# Designing a minibinder against a bacterial DUF192 protein

The target was a bacterial DUF192 domain-containing protein: MKKIMRSIAAMCLALALVSCGGKKEEKILTRSIEFNKEGELTLTRIPTDSLIVTLDIEIAEDNYATQTGLMYRASMENHQAMLFIFPKESPLSFHMKNTQFPLDLIFLNEDLKIVNVHRDAQPYDQTPLSSGKPAKYVLEVNAGLVAQWKLLPIDQAAFNRLPIE

The starting design was a 75-residue minibinder: EPEEPIPVDEISDKLKEKIIAAAREQYDYLKEYSEEELREMIENANAYRNLKTGKLKYVLFVSGRMAAVVEVDPD

In silico complex, binder last:
């Protein structure tokens, strides 16, 4: 009996290691549904150099995180945002097929200047939301905030990272 | 621009190869997907014809958040 139970446990462990395809789903589950502040981002009105807003950001930078984003989340607070960081500036396109709440999407180039904005992207919408021009960053905020801030293409983003927690 | 939806269920292999090549050229991260995975994305894509230019547009759903928008000339 003990010999058989040890063999079953070893087999289950080996199966878990072999199921690398499930890593994406496990990583999504362990990533947490709750917002994880990893930095701060400011939007500044140019030329007056006046502060528009300071946002808490969660950062999606690796392949897994950029593929998941805000998927599986029911909501986000208005002072919170997700910042996607891609390895290089290139054409980007997003969709809302697996996103459960409405968002504004702000596409930024490598200089953190706005290259495109999609307002009021609806949950589950399959319409592609393209950068139009090459982008390196995508900033996602609750829908309506771009309008509330009266965000302009000349406005400038800047962000910092918190120490790894 | 005015577009009409078009079916994806009878796309020729030549056209699929053209879409895959264009997708990988435009979206560097798609080079890490297998041809079989990309063919499945094409079969589940939204597809349109541009009424002004005649070009075909394929919207591939790559992941939970990312899409690839690929334009090709028709055969």
């Amino acid at each position: 009996m003990k010999k058989i139970m040890r063999s079953i446990a070893a087999m289950c462990l080996a199966l878990a290691l072999v199921s690398c395809g499930g890593k994406k789903e496990e990583k999504i589950l362990t990533r947490s549904i709750e917002f994880n502040k990893e930095g701060e981002l400011t939007l500044t009105r140019i030329p007056t150099d006046s502060l528009i807003v300071t946002l808490d950001i969660e950062i999606a930078e690796d392949n897994y995180a950029t593929q998941t984003g805000l998927m599986y989340r029911a909501s986000m607070e208005n002072h919170q945002a997700m910042l996607f960081i891609f390895p290089k500036e290139s054409p980007l396109s997003f969709h809302m097929k697996n996103t459960q709440f409405p968002l504004d999407l702000i596409f930024l180039n490598e200089d953190l200047k706005i290259v495109n904005v999609h307002r009021d992207a609806q949950p589950y919408d399959q319409t592609p939301l393209s950068s139009g021009k090459p982008a390196k960053y995508v900033l996602e905020v609750n829908a309506g905030l771009v309008a509330q801030w009266k965000l302009l293409p000349i406005d400038q983003a800047a962000f910092n990272r918190l120490p790894i927690e | 621009e005015p577009e009409e939806p078009i079916p994806v269920d009878e796309i020729s292999d030549k056209l699929k190869e053209k879409i895959i090549a264009a997708a990988r050229e435009q979206y560097d991260y798609l080079k890490e997907y297998s041809e079989e995975e990309l063919r499945e994305m094409i079969e589940n894509a939204n597809a349109y014809r541009n009424l002004k230019t005649g070009k075909l547009k394929y919207v591939l759903f790559v992941s939970g958040r990312m899409a690839a928008v690929v334009e090709v000339d028709p055969d």

The site centred on a long target loop running from Lys88 to Thr99. Around it lay a helix bearing Asn63 and Gln67, strand residues including Phe84, Phe86 and Glu140, and another loop containing Gln126 and Pro128. The binder presented a hairpin, formed by its third and fourth strands, to this surface. All structures and effects on binding described here came from computed models of the interface, and none was measured.

## The hairpin and its tip

The first variant, Phe61Tyr, came out behind the starting design in the prediction. Phe61, on the binder's third strand, had packed against target His95 and Gln126, but with tyrosine the model could not place the binder reliably. The only addition was a hydroxyl, which suggested little room at the far end of the ring.

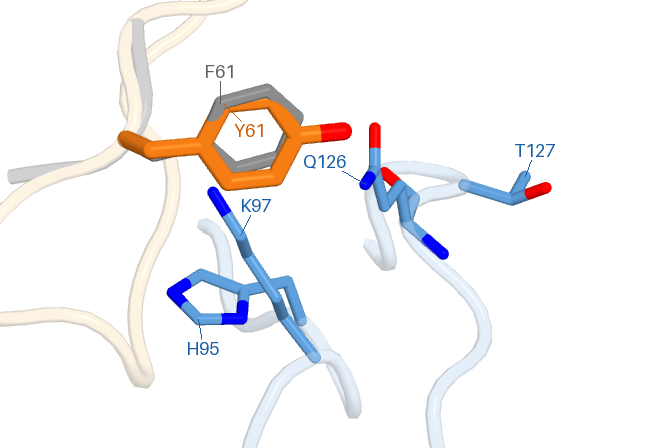
Phe61Tyr is overlaid on the earlier pose near target His95 and Gln126, with the old side chain gray, the new one orange and target residues blue. Here and below, any dashes link polar atoms that lie close in one sampled model; the text goes by what most predictions agree on, which may be fewer bonds.

Phe61Met also finished behind, again without a dependable pose. Methionine is hydrophobic but flexible, and it may have been a poor substitute for a flat ring against target His95 and Gln126.

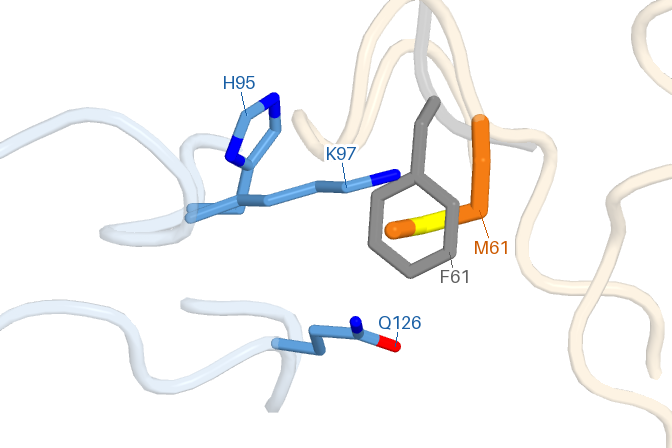
Phe61Met is overlaid on the earlier pose beside target His95, Lys97 and Gln126.

With Val69Phe, on the fourth strand, the prediction fell behind. The valine had rested on target Pro128, whereas the variant had no well-defined placement. A phenyl ring was probably too large for that spot.

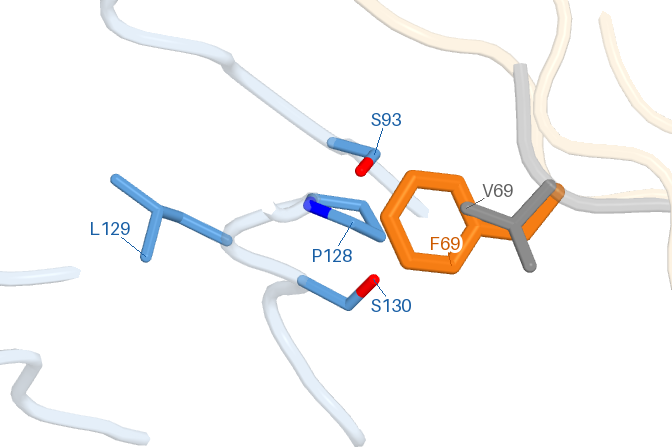
Val69Phe is shown on the earlier pose with target Ser93, Pro128 and Ser130.

Ala67His, on the same strand, came out behind as well. Binder Ala67 had packed on target Ser93 and hydrogen-bonded to it backbone to backbone. The docking became uncertain with histidine, plausibly because a bulky side chain held the backbones apart.

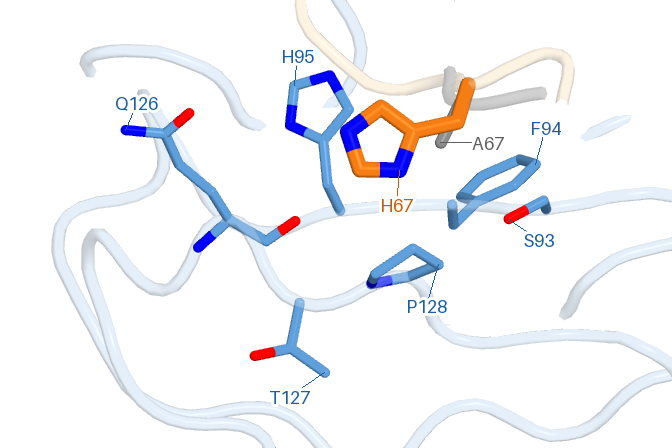
Ala67His is shown with target Ser93, Phe94 and His95.

At the hairpin's tip, Arg65Lys trailed the starting design. The arginine had formed a salt bridge with target Glu140 and hydrogen bonds to Thr99 and the backbones of Gln67 and His95. Lysine kept the charge but gave no reliable pose, so a positive charge alone appeared insufficient.

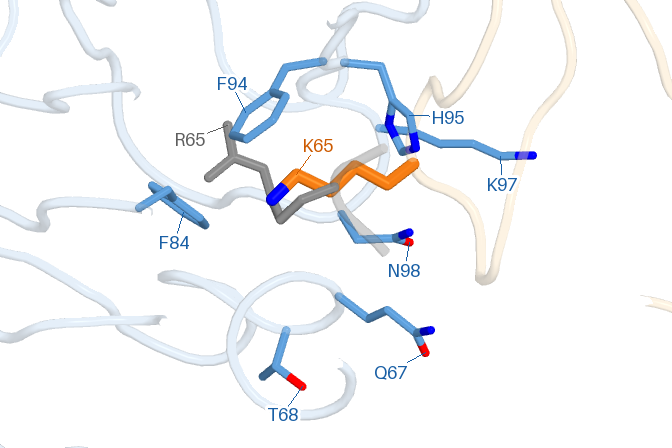
Arg65Lys is overlaid on the earlier pose among target Gln67, Phe84, Phe94 and His95.

The prediction put Val59Glu behind too. On the third strand, Val59 had shared target Pro128 with Val69, and the variant did not settle into a clear pose. A carboxylate is a poor partner for a nonpolar proline ring, and glutamate also favors strands less than valine does.

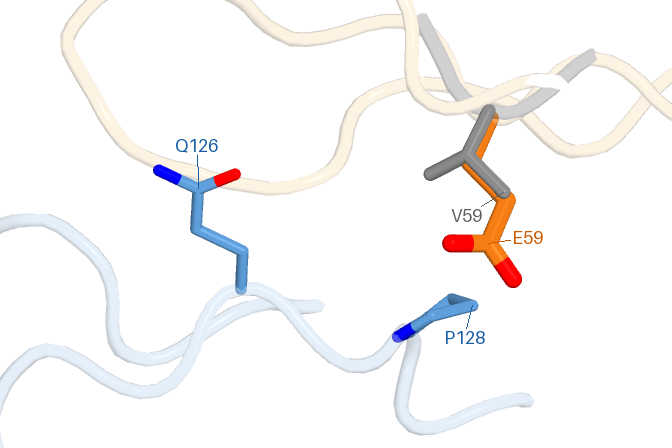
Val59Glu is shown on the earlier pose next to target Gln126 and Pro128.

Phe61His came out ahead in the prediction and became the current lead. The histidine only grazed target His95 and Gln126, where phenylalanine had packed, but the binder shifted and its Tyr27 came to rest on target Leu92. A smaller, polar ring may have allowed that repositioning in a way tyrosine and methionine had not.

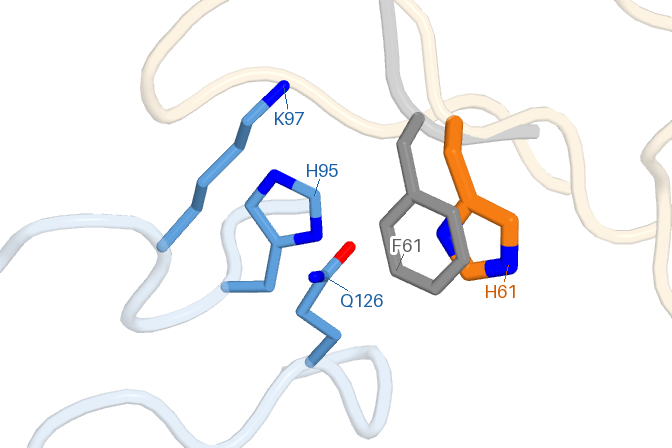
Phe61His is shown beside target His95, Lys97 and Gln126.

## The helical flank

Glu32Gln, in the binder's second helix, came out far ahead and was carried forward. The glutamate had hardly reached target Asn63, while the glutamine hydrogen-bonded to it. Binder Tyr27 also gained packing on target Ser93, and Tyr29 packed on Leu92 and hydrogen-bonded to the Ser93 backbone. A neutral amide can both donate and accept hydrogen bonds, and it costs less to bury than a carboxylate, which may have let the whole flank sit closer.

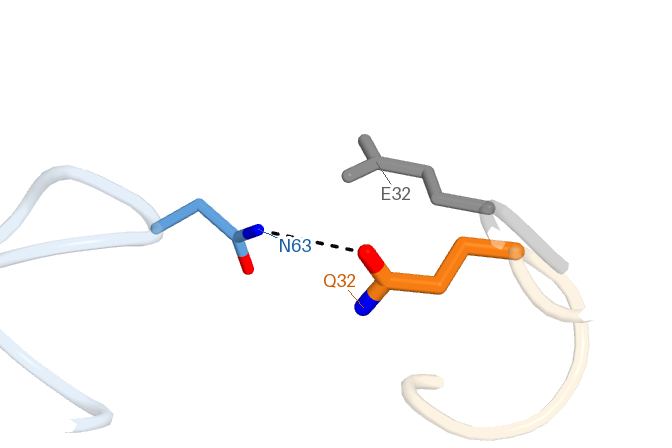
Glu32Gln is shown with target Asn63.

Tyr27Phe fell far behind this new lead. From the loop between the binder's helices, Tyr27 had lain across target Pro91, Leu92 and Ser93, and without its hydroxyl no convincing pose emerged. The tyrosine's contacts had been packing ones, so they did not explain why the hydroxyl mattered.

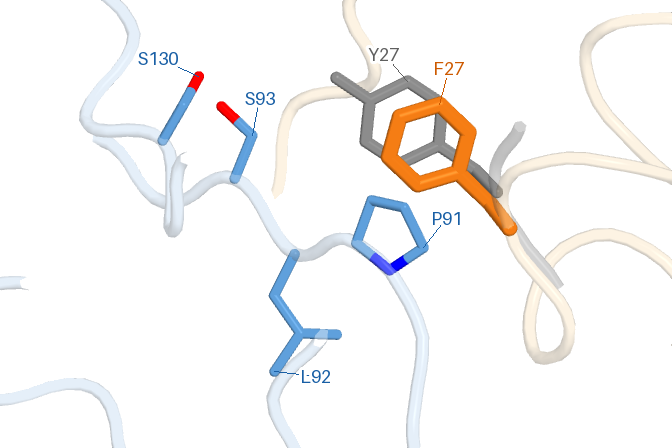
Tyr27Phe is shown against target Pro91, Leu92, Ser93 and Ser130.

## The third strand and an outlying loop

His61Met landed far behind in the prediction. In the current lead, His61 now packed on target His95 and hydrogen-bonded to Gln126. Methionine again left the placement unresolved, consistent with a position suited to a compact ring, particularly one able to hydrogen-bond.

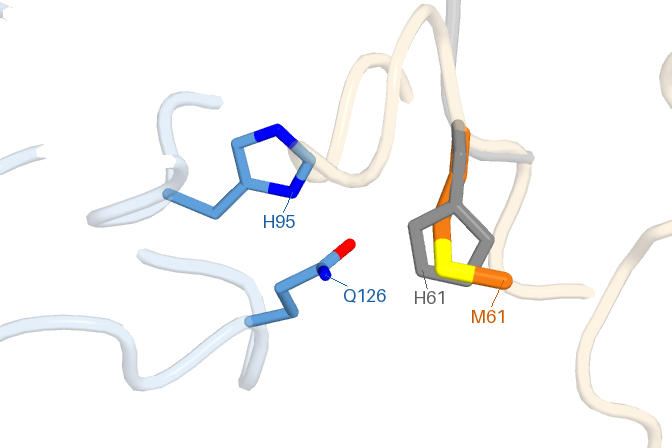
His61Met is overlaid on the earlier pose near target His95 and Gln126.

Ile11Leu came out about level and was not kept. Neither residue made a persistent target contact from this binder loop, so exchanging similar hydrophobes probably left the interface undisturbed.

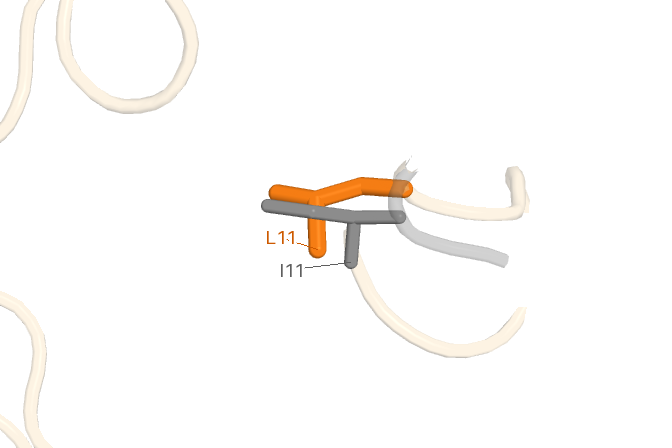
Ile11Leu is shown with no target residue near enough to be drawn.

## Around the target's Gln67 and His95

Gly64Tyr, in the hairpin turn, ended far behind the current lead. The glycine's backbone had hydrogen-bonded to target His95; the tyrosine packed on Met71 and Asn98 instead. Binder Gln26 also lost its packing on target Pro91, and His61 its packing on His95. Glycine can adopt turn geometries that strain other residues, so the new contacts may have come at the cost of the turn's shape.

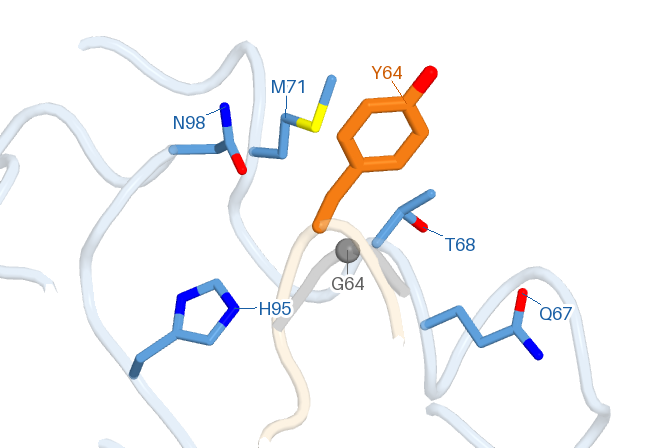
Gly64Tyr is shown among target Gln67, Met71, His95 and Asn98.

For Tyr33Phe the prediction was essentially unchanged, and the tyrosine stayed. Tyr33, in the loop after the binder's second helix, had hydrogen-bonded to target Gln67, which phenylalanine merely brushed. The bond seemed dispensable in this background.

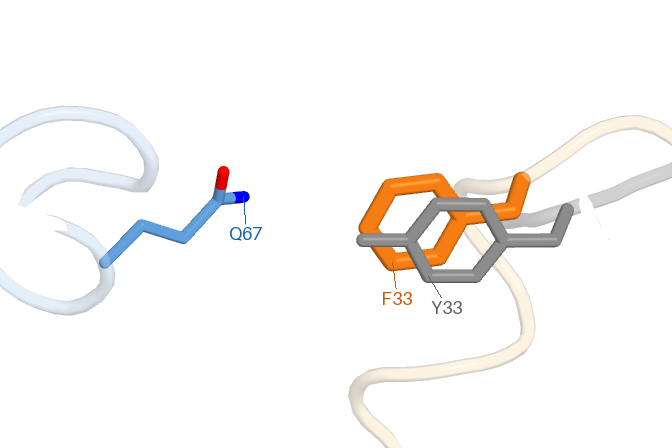
Tyr33Phe is shown next to target Gln67.

Arg65Tyr likewise drew level with the current lead and was not adopted. The tyrosine gave up the salt bridge to target Glu140 and the backbone bond to Gln67. It kept the backbone pairing with His95 and the packing on Gln67 and Met71, and added packing on Thr68, Phe84 and Phe94.

Elsewhere, binder Gly64 gained a backbone bond to target Asn98, and Lys31 moved away from the like-charged target Lys88, while the contacts of Gln26 with target Pro91 and Gln32 with Asn63 disappeared. Aromatic packing apparently offset the lost polar contacts. Arginine and tyrosine both end in a broad, flat group that lysine lacks, although lysine had been tried in an earlier background.

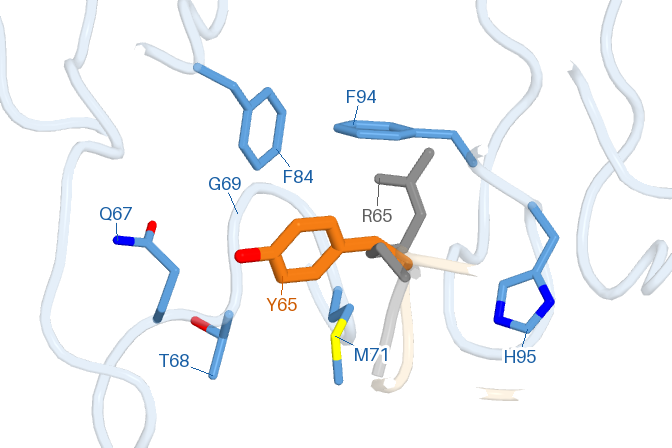
Arg65Tyr is shown with target Gln67, Thr68, Met71, Phe84, Phe94 and His95.

Ala67Gly moved ahead in the prediction and became the current lead. The glycine kept the backbone pairing with target Ser93 but gave up alanine's packing on Ser93 and His95. Binder Gln26 and Asp28 gained backbone hydrogen bonds to target Ser90, and Met66 gained one to His95. In exchange, binder Tyr27 no longer packed on Ser93, and His61 and Gly64 lost their packing and backbone bond, respectively, with His95. Taken with the histidine result, this suggested that less bulk here let the binder seat better along the target loop.

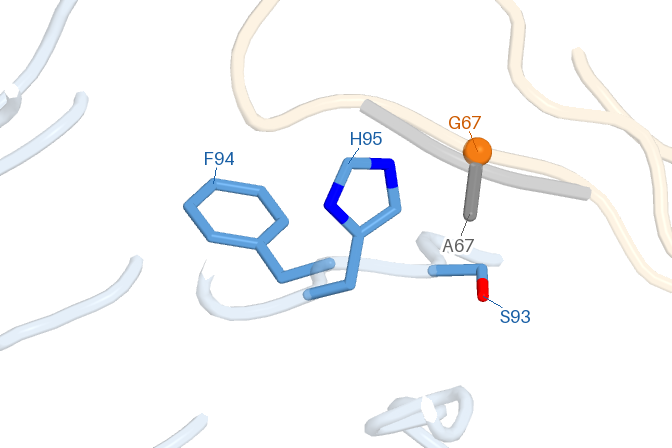
Ala67Gly is shown alongside target Ser93, Phe94 and His95.

Tried on this new lead, Tyr33Phe came out behind. The hydrogen bond to target Gln67 again gave way to a glancing contact, although binder Tyr27 regained its packing on Ser93. The same lost bond had made little difference before, so its value seemed to depend on how the rest of the binder sat.

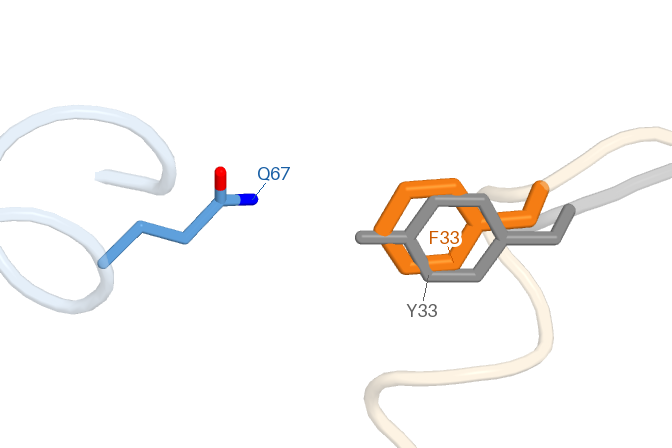
Tyr33Phe, in the Gly67 background, is shown with target Gln67.

Gly64Pro also placed behind in the prediction. The glycine now lay only loosely against target Gln67, Met71, His95 and Lys97, whereas proline packed on Met71 and Asn98. Binder Tyr27 and His61 recovered their packing, Ser63 bonded to the target Gln67 backbone, and Lys31 drew away from target Lys88. However, Gln26 and Asp28 lost their backbone bonds to target Ser90. As with tyrosine, changing the turn appeared to disturb the distant flank.

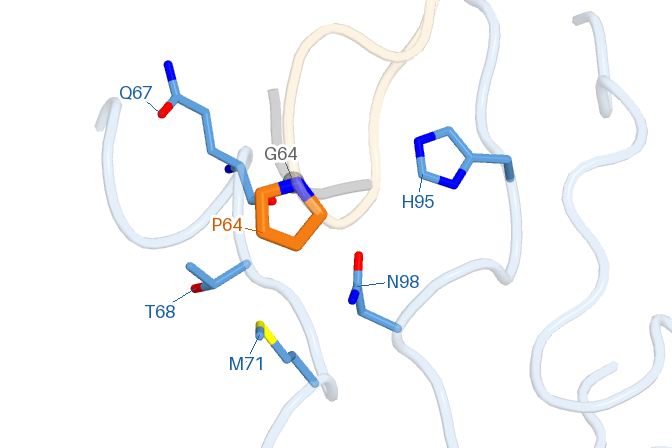
Gly64Pro is shown among target Gln67, Met71, His95 and Asn98.

## Along the fourth strand

The prediction placed Val69Ile behind the current lead. Both side chains packed on target Pro128, so the contacts gave no clear reason. Together with the phenylalanine result, it hinted that valine already filled the available space.

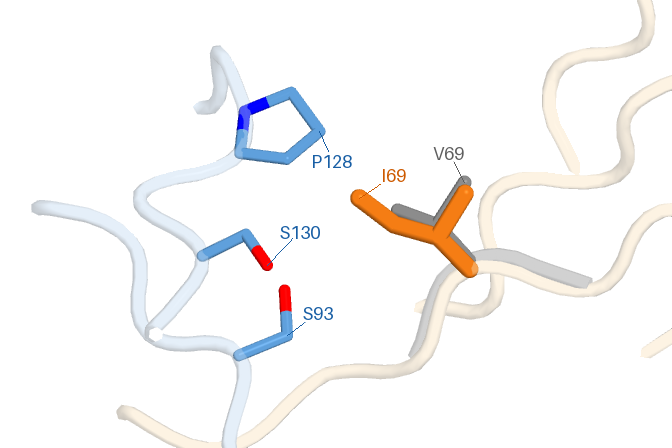
Val69Ile is shown with target Ser93, Pro128 and Ser130.

Ala68Ile came out far behind. The alanine had made only marginal contact with target Ser93, yet isoleucine left the binder without a trustworthy pose. Its bulk may have disrupted the binder's own packing or displaced the strand beside Gly67.

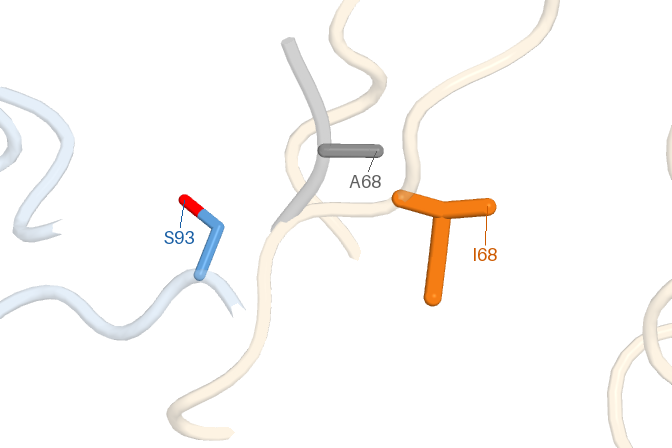
Ala68Ile is shown near target Ser93.

## The resulting complex

The best design combined Glu32Gln, Phe61His and Ala67Gly. It came out far ahead of the starting design in the prediction, with a confidently modelled interface.

Its sequence was: EPEEPIPVDEISDKLKEKIIAAAREQYDYLKQYSEEELREMIENANAYRNLKTGKLKYVLHVSGRMGAVVEVDPD

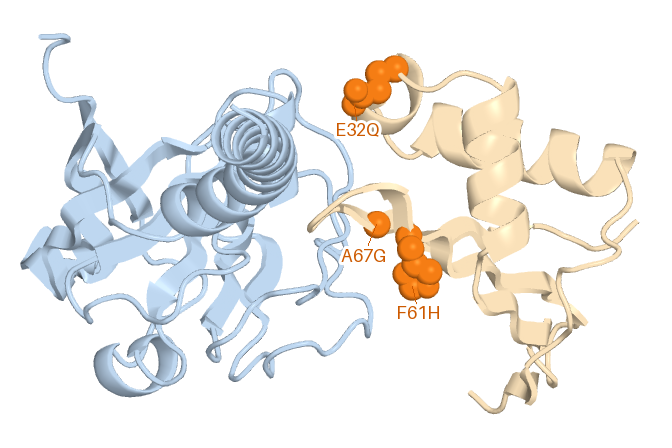
The whole final complex is shown with the target pale blue, the binder pale orange and the side chains that differ from the start as orange spheres.

## What this target wants from a binder

The predictions favored close backbone pairing with target Ser93 and His95, supplied by binder residues 65 to 67. Small residues suited this stretch of the hairpin: glycine at 64 and 67, and alanine at 68. At binder position 65, arginine reached target Thr99 and Glu140, and tyrosine did about as well through packing, while lysine did not. Beside it, Met66 packed on target Phe86 and Phe94, though it was never varied. Valines at 59 and 69 suited target Pro128, and histidine at 61 suited Gln126.

On the binder's flank, the models favored a neutral amide at 32 facing target Asn63 and tyrosine at 27 over Pro91 and Leu92. Tyr29, also untested, added contacts with target Leu92 and Ser93, and Tyr33 bonded to Gln67.

The predictions argued against extra bulk in the turn or at 67 to 69, an acidic residue at 59 or 32, and tyrosine or methionine at 61. They also disfavored removing the hydroxyl at 27 and, in the final background, at 33. Extra packing at one position was not enough by itself, and the favored designs engaged the target with hairpin and flank together.